Designing an antibody against a Clostridium DUF1659 protein

Our target is a DUF1659 domain-containing protein from Clostridium, possibly just one domain of it. The site we are looking at spans a helical face, neighboring strands and adjoining loops.

Here is the target: MINVRNYKSSLVLKYLAGADEKGRDVFKTQKLQKLIPEATDEDVFDIALEIKKLLRFEDVRVFRENNTILTKN

And here is our starting antibody Fv: VH: EVKLVESGGGLVKPGGSLKLSCAASGFNIGSYIMSWVRQTADKRLEWVASIIVDRFITYSGSVKGRFTISRDIARNILYLQMSSLRSEDTAMYYCARLEGLGTYFDHWGQGTLVTVSS VL: DVVVTQTPLSLPVSLGDQASISCRSSEVLDDNELFYSLEWYLQKPGQSPKLLIYKVSNRYPGVPDRFSGSGSGTDFTLKISRVEAEDLGVYYCFDHRLPSDKFGGGTKLEIK

Computed backbone of the complex, before any changes:
């Protein structure tokens, strides 16, 4: 049996940073590392919304990055 | 005027507990990332803990499981509950506020001294 | 974990000299892709630390222009073009990567 475990988890926030010379939206990212790997996606999203409010980001997209290890019994 | 005042330091035996307070004025602590930073007698600075929001709190590895950062937004007070204290926890404890996108400590308190000694 | 190495530990100078302090982080810092960057703080005797430089090279308001920060990747430098008496104290670099933060060991700037 192959076991899968998250060992590293990060929250990535992509937010609107302005527009380019053609009027297209320009986005930037902020990466917050060292989330608890076992945190649910719902918890991670709720944390992201609290951080969005604290940092006053507009038009934020929320991503989660996970690194996993595979082991065999 | 932004002001941070730490209190609650003192002498405690190893294995003991102590709760530090940081009274803030001139801003609402709910609108900033707040941190504890300590300085040992050899002048080394060590970050201890930060509260970004109530559901997102981070600790240094040296204190994780023994210390708890918390806040009372209504009273505008930041706390550090210390348990299972060790001699290496002896330090001046500063309360500090992060500004910008949480990138720098723009205001520090004067510190409160914690001495852990038999 | 990130290891931050600061050199020298002690920097004796004469007033008016240029001073240079180095900070090396064990992990690459790229302020175009990372959330946080390297900072410099000064602690004068009997005082709490105060911010000088944030995000490698930005002076905090009120910091004299004789202070400059530079560097990229793993190697960073604080320079003081003409040291004045009020510049004496201990300088710390700070590798700020929420939620993980590390101070350098400090550099004491003192008169020869």
């Amino acid at each position: 049996m192959i076991n899968v475990r998250n060992y590293k988890s990060s929250l990535v926030l992509k937010y609107l940073a302005g527009a380019d010379e053609k009027g297209r939206d320009v986005f930037k990212t902020q990466k917050l590392q060292k989330l608890i790997p076992e945190a649910t996606d719902e918890d991670v999203f709720d944390i992201a919304l609290e951080i969005k409010k604290l940092l006053r980001f507009e038009d934020v997209r929320v991503f989660r990055e996970n690194n996993t290890i595979l082991t065999k019994n | 005027e932004v002001k941070l005042v730490e209190s609650g330091g003192g002498l405690v035996k190893p294995g003991g507990s102590l709760k530090l307070s940081c009274a803030a004025s001139g801003f609402n602590i709910g609108s900033y990332i707040m941190s504890w930073v300590r300085q040992t007698a050899d002048k080394r600075l060590e970050w201890v803990a930060s509260i970004i929001v109530d559901r997102f709190i981070t600790y240094s590895g040296s204190v994780k499981g023994r210390f708890t950062i918390s806040r009372d937004i209504a009273r505008n007070i930041l706390y550090l509950q210390m348990s299972s204290l060790r001699s290496e926890d002896t330090a001046m404890y500063y309360c500090a506020r992060l500004e910008g996108l949480g990138t720098y400590f723009d205001h520090w308190g004067q510190g409160t001294l914690v001495t852990v000694s038999s | 974990d990130v290891v931050v190495t600061q050199t020298p530990l002690s920097l004796p100078v004469s007033l008016g000299d240029q001073a240079s302090i180095s900070c090396r982080s064990s992990e690459v810092l790229d302020d175009n892709e990372l959330f946080y960057s390297l900072e410099w703080y000064l602690q004068k005797p009997g005082q709490s630390p105060k911010l000088l430089i944030y995000k490698v090279s930005n002076r905090y308001p009120g910091v004299p222009d004789r202070f400059s920060g530079s560097g990229s990747g793993t190697d960073f430098t604080l320079k003081i073009s003409r040291v004045e008496a009020e510049d004496l104290g201990v300088y710390y670099c700070f590798d700020h990567r929420l939620p993980s933060d590390k101070f350098g060991g400090g550099t004491k700037l003192e008169i020869k």

Numbering runs sequentially along each chain, without an antibody scheme. Every structure and outcome here is a computed prediction, plausible but untested by experiment. Each trial mutates the best design so far, which we call the incumbent.

Trial 1. It seems that heavy-chain S31->D/G100->P favors predicted binding. The starting design has no reliable placement on the target, but now heavy-chain P100 rests against target L54 and L55, while heavy-chain D31 grazes target L54. Proline may stiffen CDR-H3 while covering those leucines, though we cannot separate the two mutations. We carry both forward.

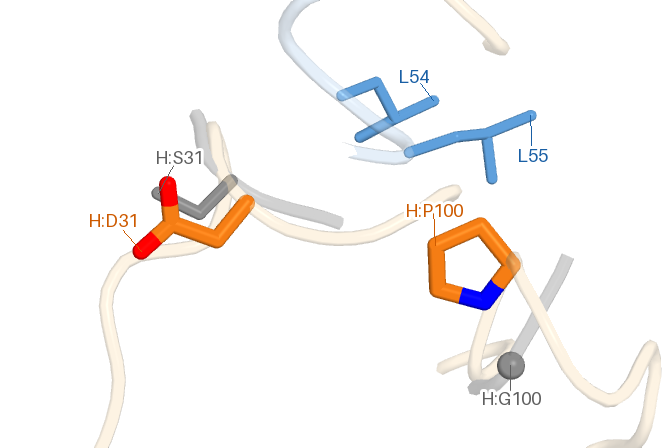
Heavy-chain S31->D/G100->P near target L54 and L55, with the old binder overlaid on the new pose, old side chains gray, new ones orange and target residues blue. Dashes in these pictures mark polar contacts in a single prediction; the text counts only contacts that most of the models share.

Trial 2. In this model, heavy-chain Y32->N/light-chain N32->I leaves the antibody far worse at binding. Heavy-chain Y32 only brushes target L54, whereas light-chain N32 makes a backbone-to-backbone hydrogen bond with target K31. The variant cannot be placed reliably. Perhaps branched isoleucine disfavors the backbone shape that bond needs.

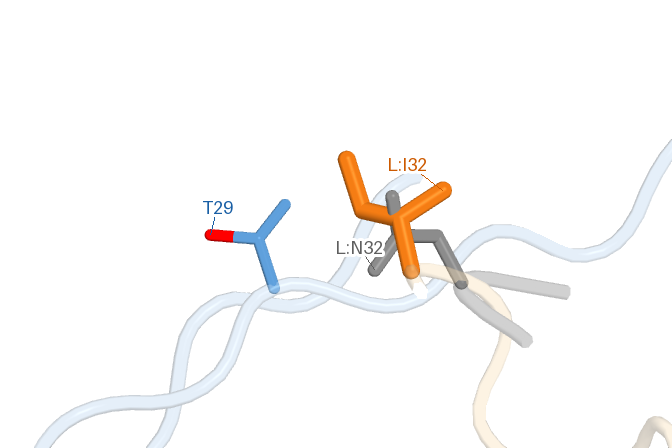
Light-chain N32->I near target T29, overlaid on the incumbent's pose.

Trial 3. Now, with heavy-chain G30->W/light-chain E33->G, predicted binding gets much worse. In the incumbent, heavy-chain G30 skims target L54, and light-chain E33 lies against target Q33 and hydrogen-bonds to it. No convincing pose remains, which could reflect tryptophan's bulk, a loop loosened by glycine, or both.

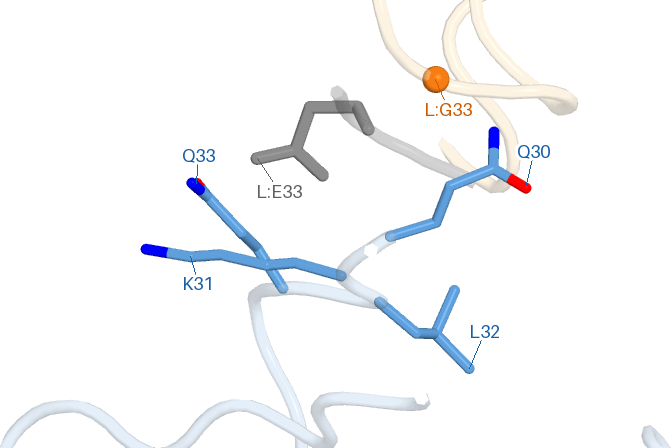
Light-chain E33->G near target Q30, K31, L32 and Q33, overlaid on the incumbent's pose.

Trial 4. The antibody with heavy-chain D54->E/R55->H is expected to bind far less avidly than the incumbent. Heavy-chain D54 hardly reaches target E50, but heavy-chain R55 lies along target D46 and E50, forming a salt bridge with the latter. Histidine is shorter and mostly neutral, which may explain why this variant finds no dependable pose.

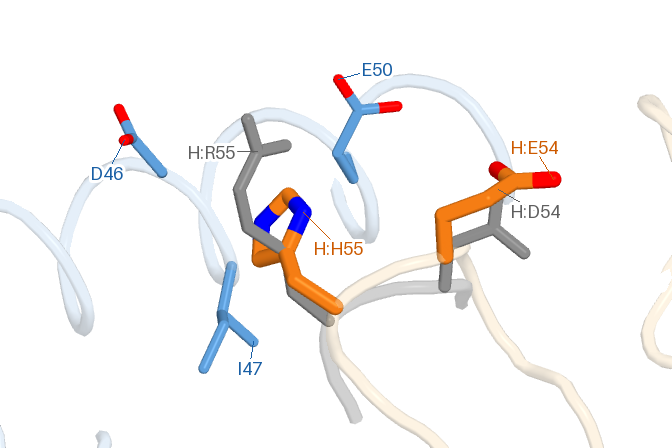
Heavy-chain D54->E/R55->H beside target D46, I47 and E50.

Trial 5. Heavy-chain D54->P/F56->L gives us what is predicted to be a better binder. Heavy-chain P54 sits against target E50, while heavy-chain L56 keeps phenylalanine's contact with target L32 but loses target L35. Nearby, heavy-chain V53 gains target I51 and L54, and heavy-chain R55 adds a backbone hydrogen bond to target E50, although light-chain E33 lets go of target Q33. CDR-H2 seems to fit the helix more closely. This becomes the incumbent.

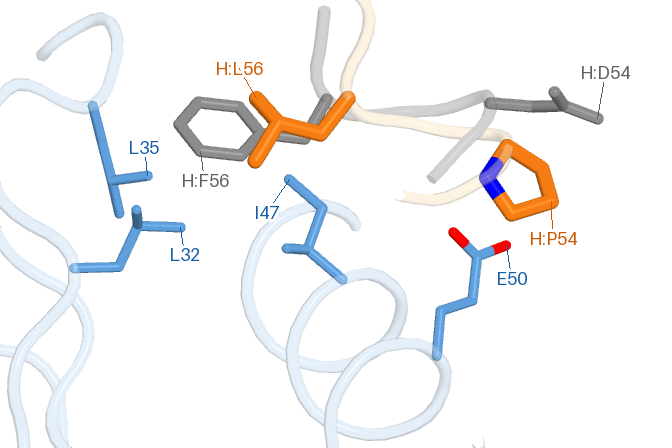
Heavy-chain D54->P/F56->L with target L32, L35, I47 and E50.

Trial 6. Placed in the incumbent, light-chain E33->D/L98->Y seems unfavorable to predicted binding. Light-chain D33 turns glancing contacts into packing against target L32 and Q33, with hydrogen bonds to the latter. Light-chain Y98 reaches target K8, Q33 and K34, where leucine holds nothing steadily. Yet light-chain N32 loses its backbone bond to target K31, and that may outweigh the gains. We keep the incumbent.

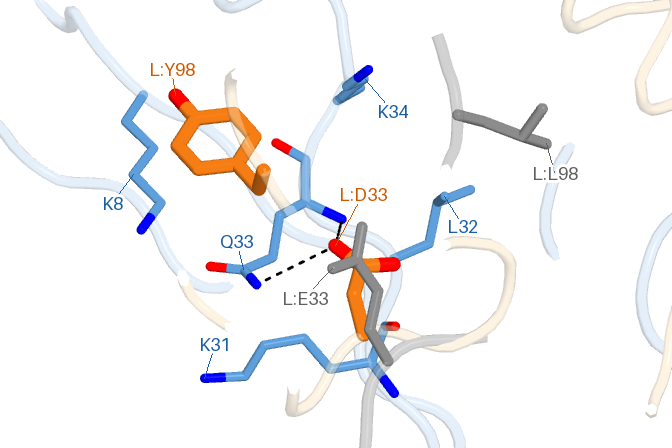
Light-chain E33->D/L98->Y with target K8, K31, L32, Q33 and K34.

Trial 7. As modelled, light-chain N32->T/L34->K leaves us with a far poorer binder. Both original residues pair their backbones with target K31, and light-chain L34 also nestles against target Q30, K31 and I51. The variant has no trustworthy pose, plausibly because lysine brings charge into a greasy spot, or because threonine distorts the pairing.

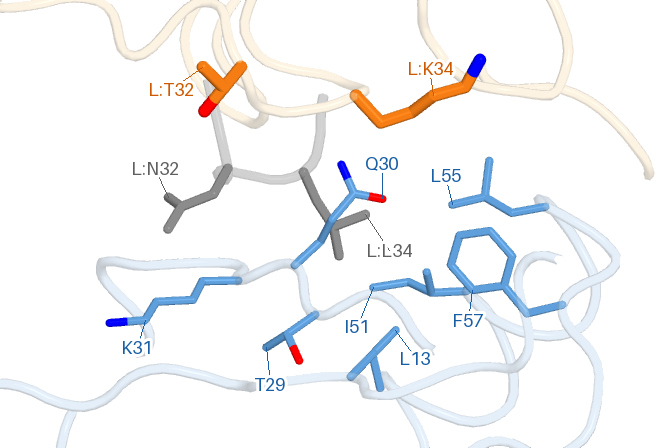
Light-chain N32->T/L34->K near target Q30, K31, I51 and F57, overlaid on the incumbent's pose.

Trial 8. When it comes to heavy-chain P54->L/light-chain L34->A, computed binding falls sharply. Heavy-chain L54 trades proline's packing on target E50 for a backbone hydrogen bond. Light-chain A34 keeps its backbone bond to target K31 but no longer reaches target I51. Even with a new salt bridge from light-chain E27 to target K34, polar contacts apparently cannot replace the lost packing.

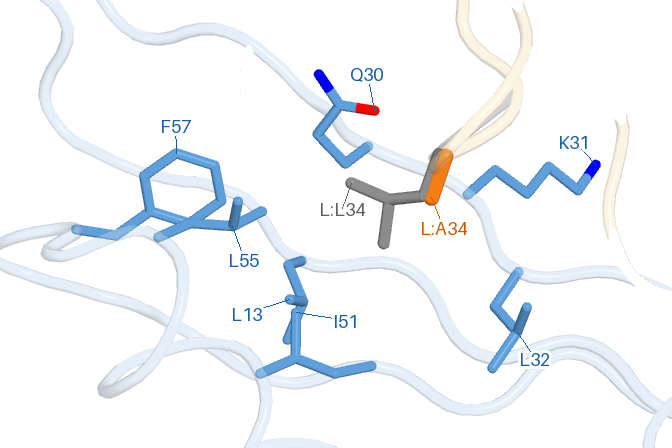
Light-chain L34->A with target Q30, K31, I51 and F57.

Trial 9. With heavy-chain G30->L/light-chain F35->I, we expect much weaker binding than the incumbent's. Heavy-chain position 30 grazes target L54 either way. Light-chain F35, however, covers target I51, L54 and L55, while isoleucine makes no lasting contact. Losing the ring is the likelier cause, despite contacts gained elsewhere.

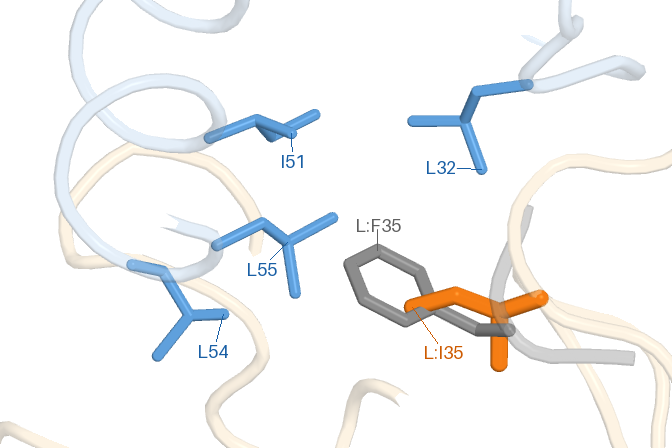
Light-chain F35->I with target L32, I51, L54 and L55.

Trial 10. For light-chain L29->F/L98->Y, the prediction is a better binder. Light-chain position 29 has no stable contact before or after, but light-chain Y98 adds packing against target L32, Q33 and K34. Light-chain E27 gains a salt bridge to target K34, and heavy-chain L56 shifts from target L32 to I47. We saw this tyrosine in the setback of trial 6, so its partner mutation seems to matter; here the backbone pairing survives. Both mutations join the incumbent.

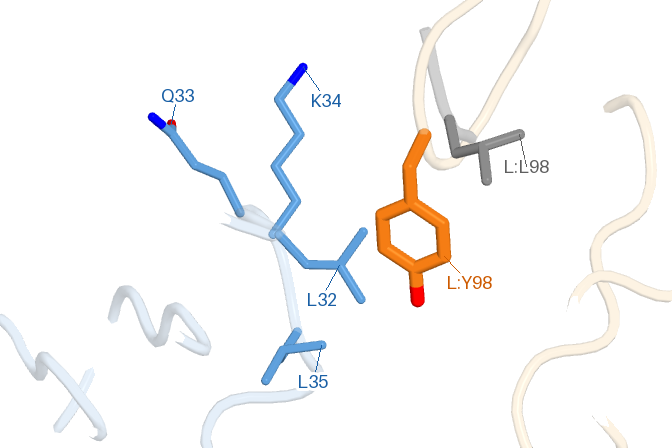
Light-chain L98->Y with target L32, Q33, K34 and L35.

Trial 11. Heavy-chain G30->S/light-chain V56->I is probably a neutral change for predicted binding. Serine, like glycine, just brushes target L54, and light-chain position 56 still has no consistent contact. Heavy-chain L101 gains packing against target L55 without evident benefit, so the incumbent stays.

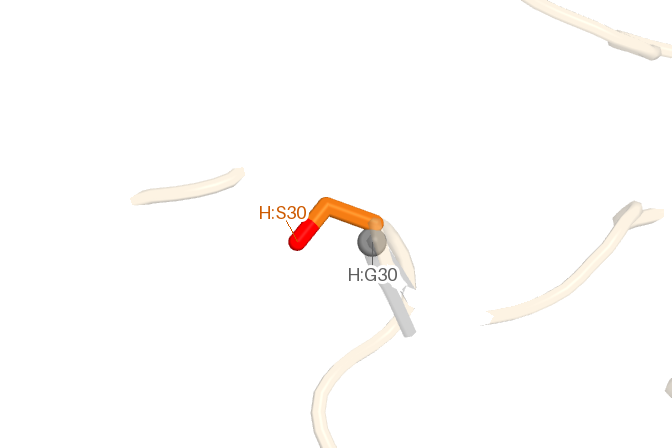
Heavy-chain G30->S, with no target residue close enough to draw.

Trial 12. Put light-chain F35->M/Y98->F on the antibody, and modelled binding is far down. Methionine gives up the ring's hold on target I51, L54 and L55. Light-chain F98, lacking the hydroxyl, keeps target Q33 but loses L32 and K34, and light-chain L34 slips off target F57. Either mutation could contribute.

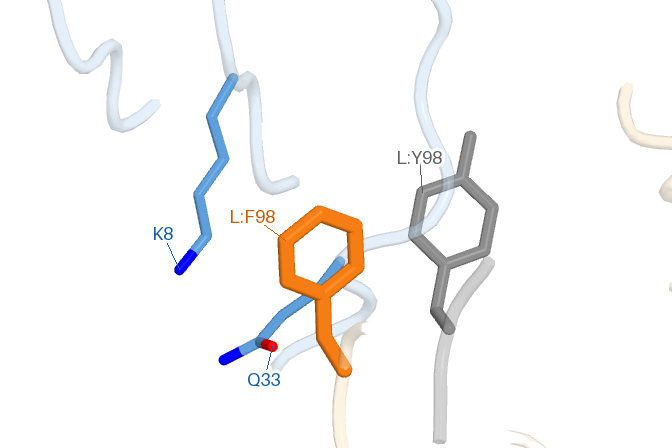
Light-chain Y98->F near target K8 and Q33, with the old binder overlaid on the new pose.

Trial 13. It seems that heavy-chain V53->L/light-chain F35->I is highly unfavorable to predicted binding. Heavy-chain V53 fits against target E50, I51 and L54, sharing the last two with light-chain F35. The variant has no credible pose. Both replacements are hydrophobic, so this patch presumably needs a particular shape as well.

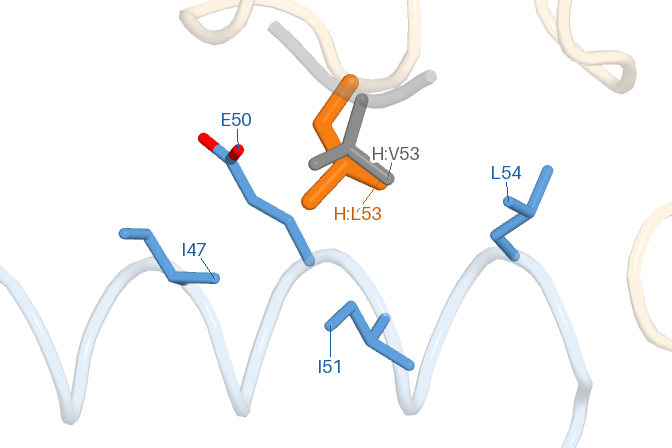
Heavy-chain V53->L near target I47, E50, I51 and L54, overlaid on the incumbent's pose.

Trial 14. In this model, light-chain D31->N/F35->M appears to make binding much worse. Light-chain D31 scarcely meets target Q30, so suspicion falls again on removing phenylalanine from target I51, L54 and L55. With no reliable placement for the variant, that remains an inference.

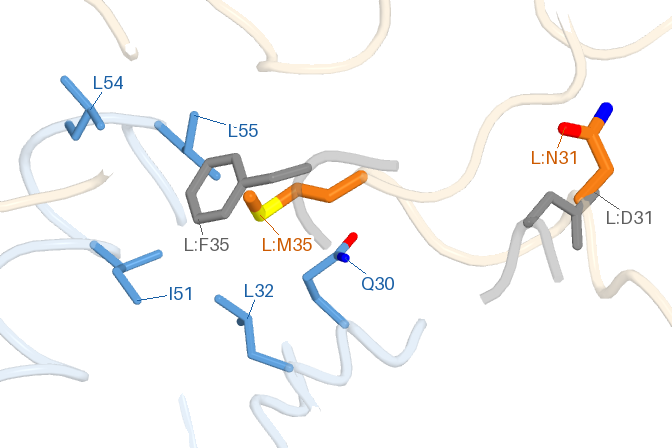
Light-chain D31->N/F35->M with target Q30, L32, I51, L54 and L55.

Trial 15. Turning to heavy-chain L56->W/light-chain L34->Y, predicted binding drops steeply. Heavy-chain L56 leans on target I47, while light-chain L34 tucks among target Q30, K31, I51 and F57. Large aromatic rings may overfill these spaces, and the variant settles into no clear pose.

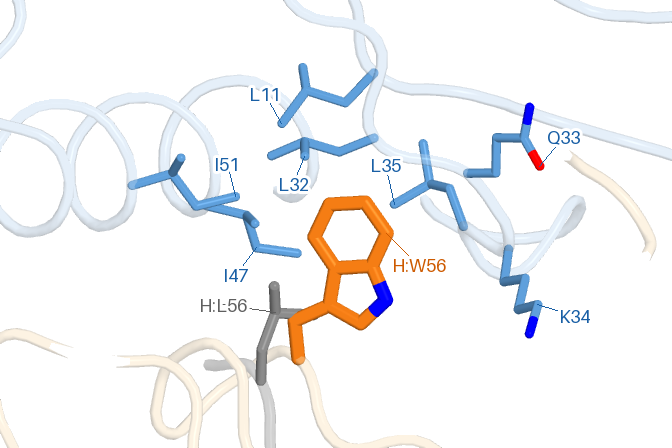
Heavy-chain L56->W with target L11, L32, L35, I47 and I51.

Trial 16. The antibody with heavy-chain T58->V/L101->I is expected to bind about as avidly as the incumbent. Heavy-chain position 58 makes no steady contact either way. At heavy-chain position 101, leucine skims target L55 and F57, and isoleucine only L55. Heavy-chain R55 loses its packing on target I47 at little apparent cost. We keep neither mutation.

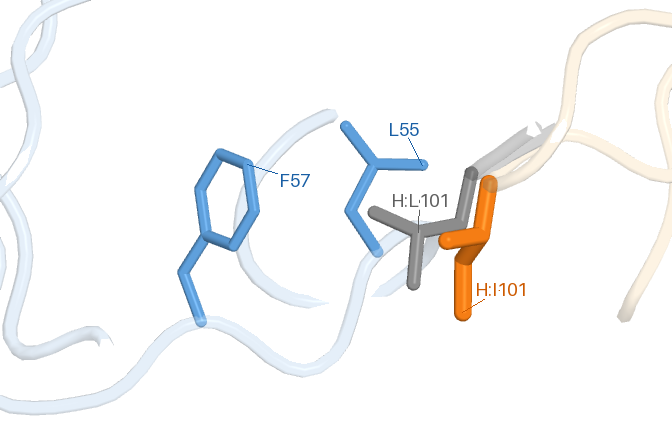
Heavy-chain L101->I beside target L55 and F57.

Trial 17. Heavy-chain V53->R/light-chain L34->N is predicted to give a far worse binder. Both original side chains press against target I51, and the variant cannot be positioned with confidence. Burying charged or polar groups against that nonpolar surface is probably costly.

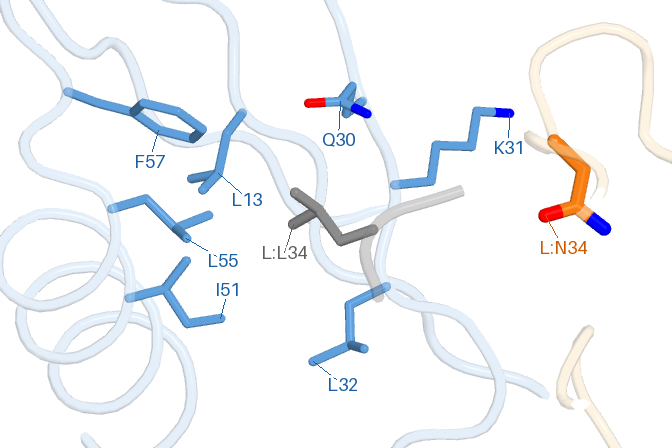
Light-chain L34->N near target Q30, K31, I51 and F57, overlaid on the incumbent's pose.

Our best design, then, comes from trial 10, carrying heavy-chain S31->D/D54->P/F56->L/G100->P and light-chain L29->F/L98->Y. It is predicted to bind far better than the start, with moderate confidence in its interface.

Here is its sequence: VH: EVKLVESGGGLVKPGGSLKLSCAASGFNIGDYIMSWVRQTADKRLEWVASIIVPRLITYSGSVKGRFTISRDIARNILYLQMSSLRSEDTAMYYCARLEPLGTYFDHWGQGTLVTVSS VL: DVVVTQTPLSLPVSLGDQASISCRSSEVFDDNELFYSLEWYLQKPGQSPKLLIYKVSNRYPGVPDRFSGSGSGTDFTLKISRVEAEDLGVYYCFDHRYPSDKFGGGTKLEIK

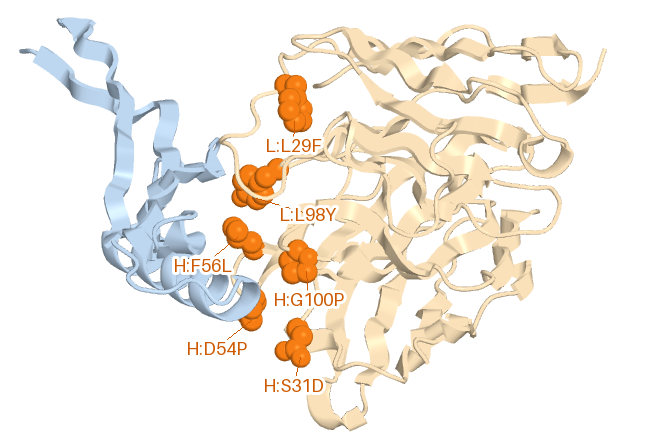
The whole final complex, with the target pale blue, the antibody pale orange and side chains that differ from the start as orange spheres.

So what does this target want? Our mutations come in pairs, so preferences at single positions are inferred. The predictions favor well-fitted hydrophobic cover over target I51, L54 and L55: phenylalanine at light-chain 35, leucine at light-chain 34, valine at heavy-chain 53 and proline at heavy-chain 100. Along the helix, they favor heavy-chain R55 forming salt bridges with target D46 and E50, flanked by heavy-chain P54 and L56.

At the strand, they favor backbone pairing of light-chain N32 and L34 with target K31. Beside it, in the final model, light-chain E33 hydrogen-bonds to target Q33, light-chain Y98 lies across target L32 through K34, and acidic light-chain E27 meets target K34. The predictions argue against removing the ring at light-chain 35 or the charge at heavy-chain 55, making light-chain 34 smaller, bulkier or polar, and trading backbone pairing for extra side-chain contacts.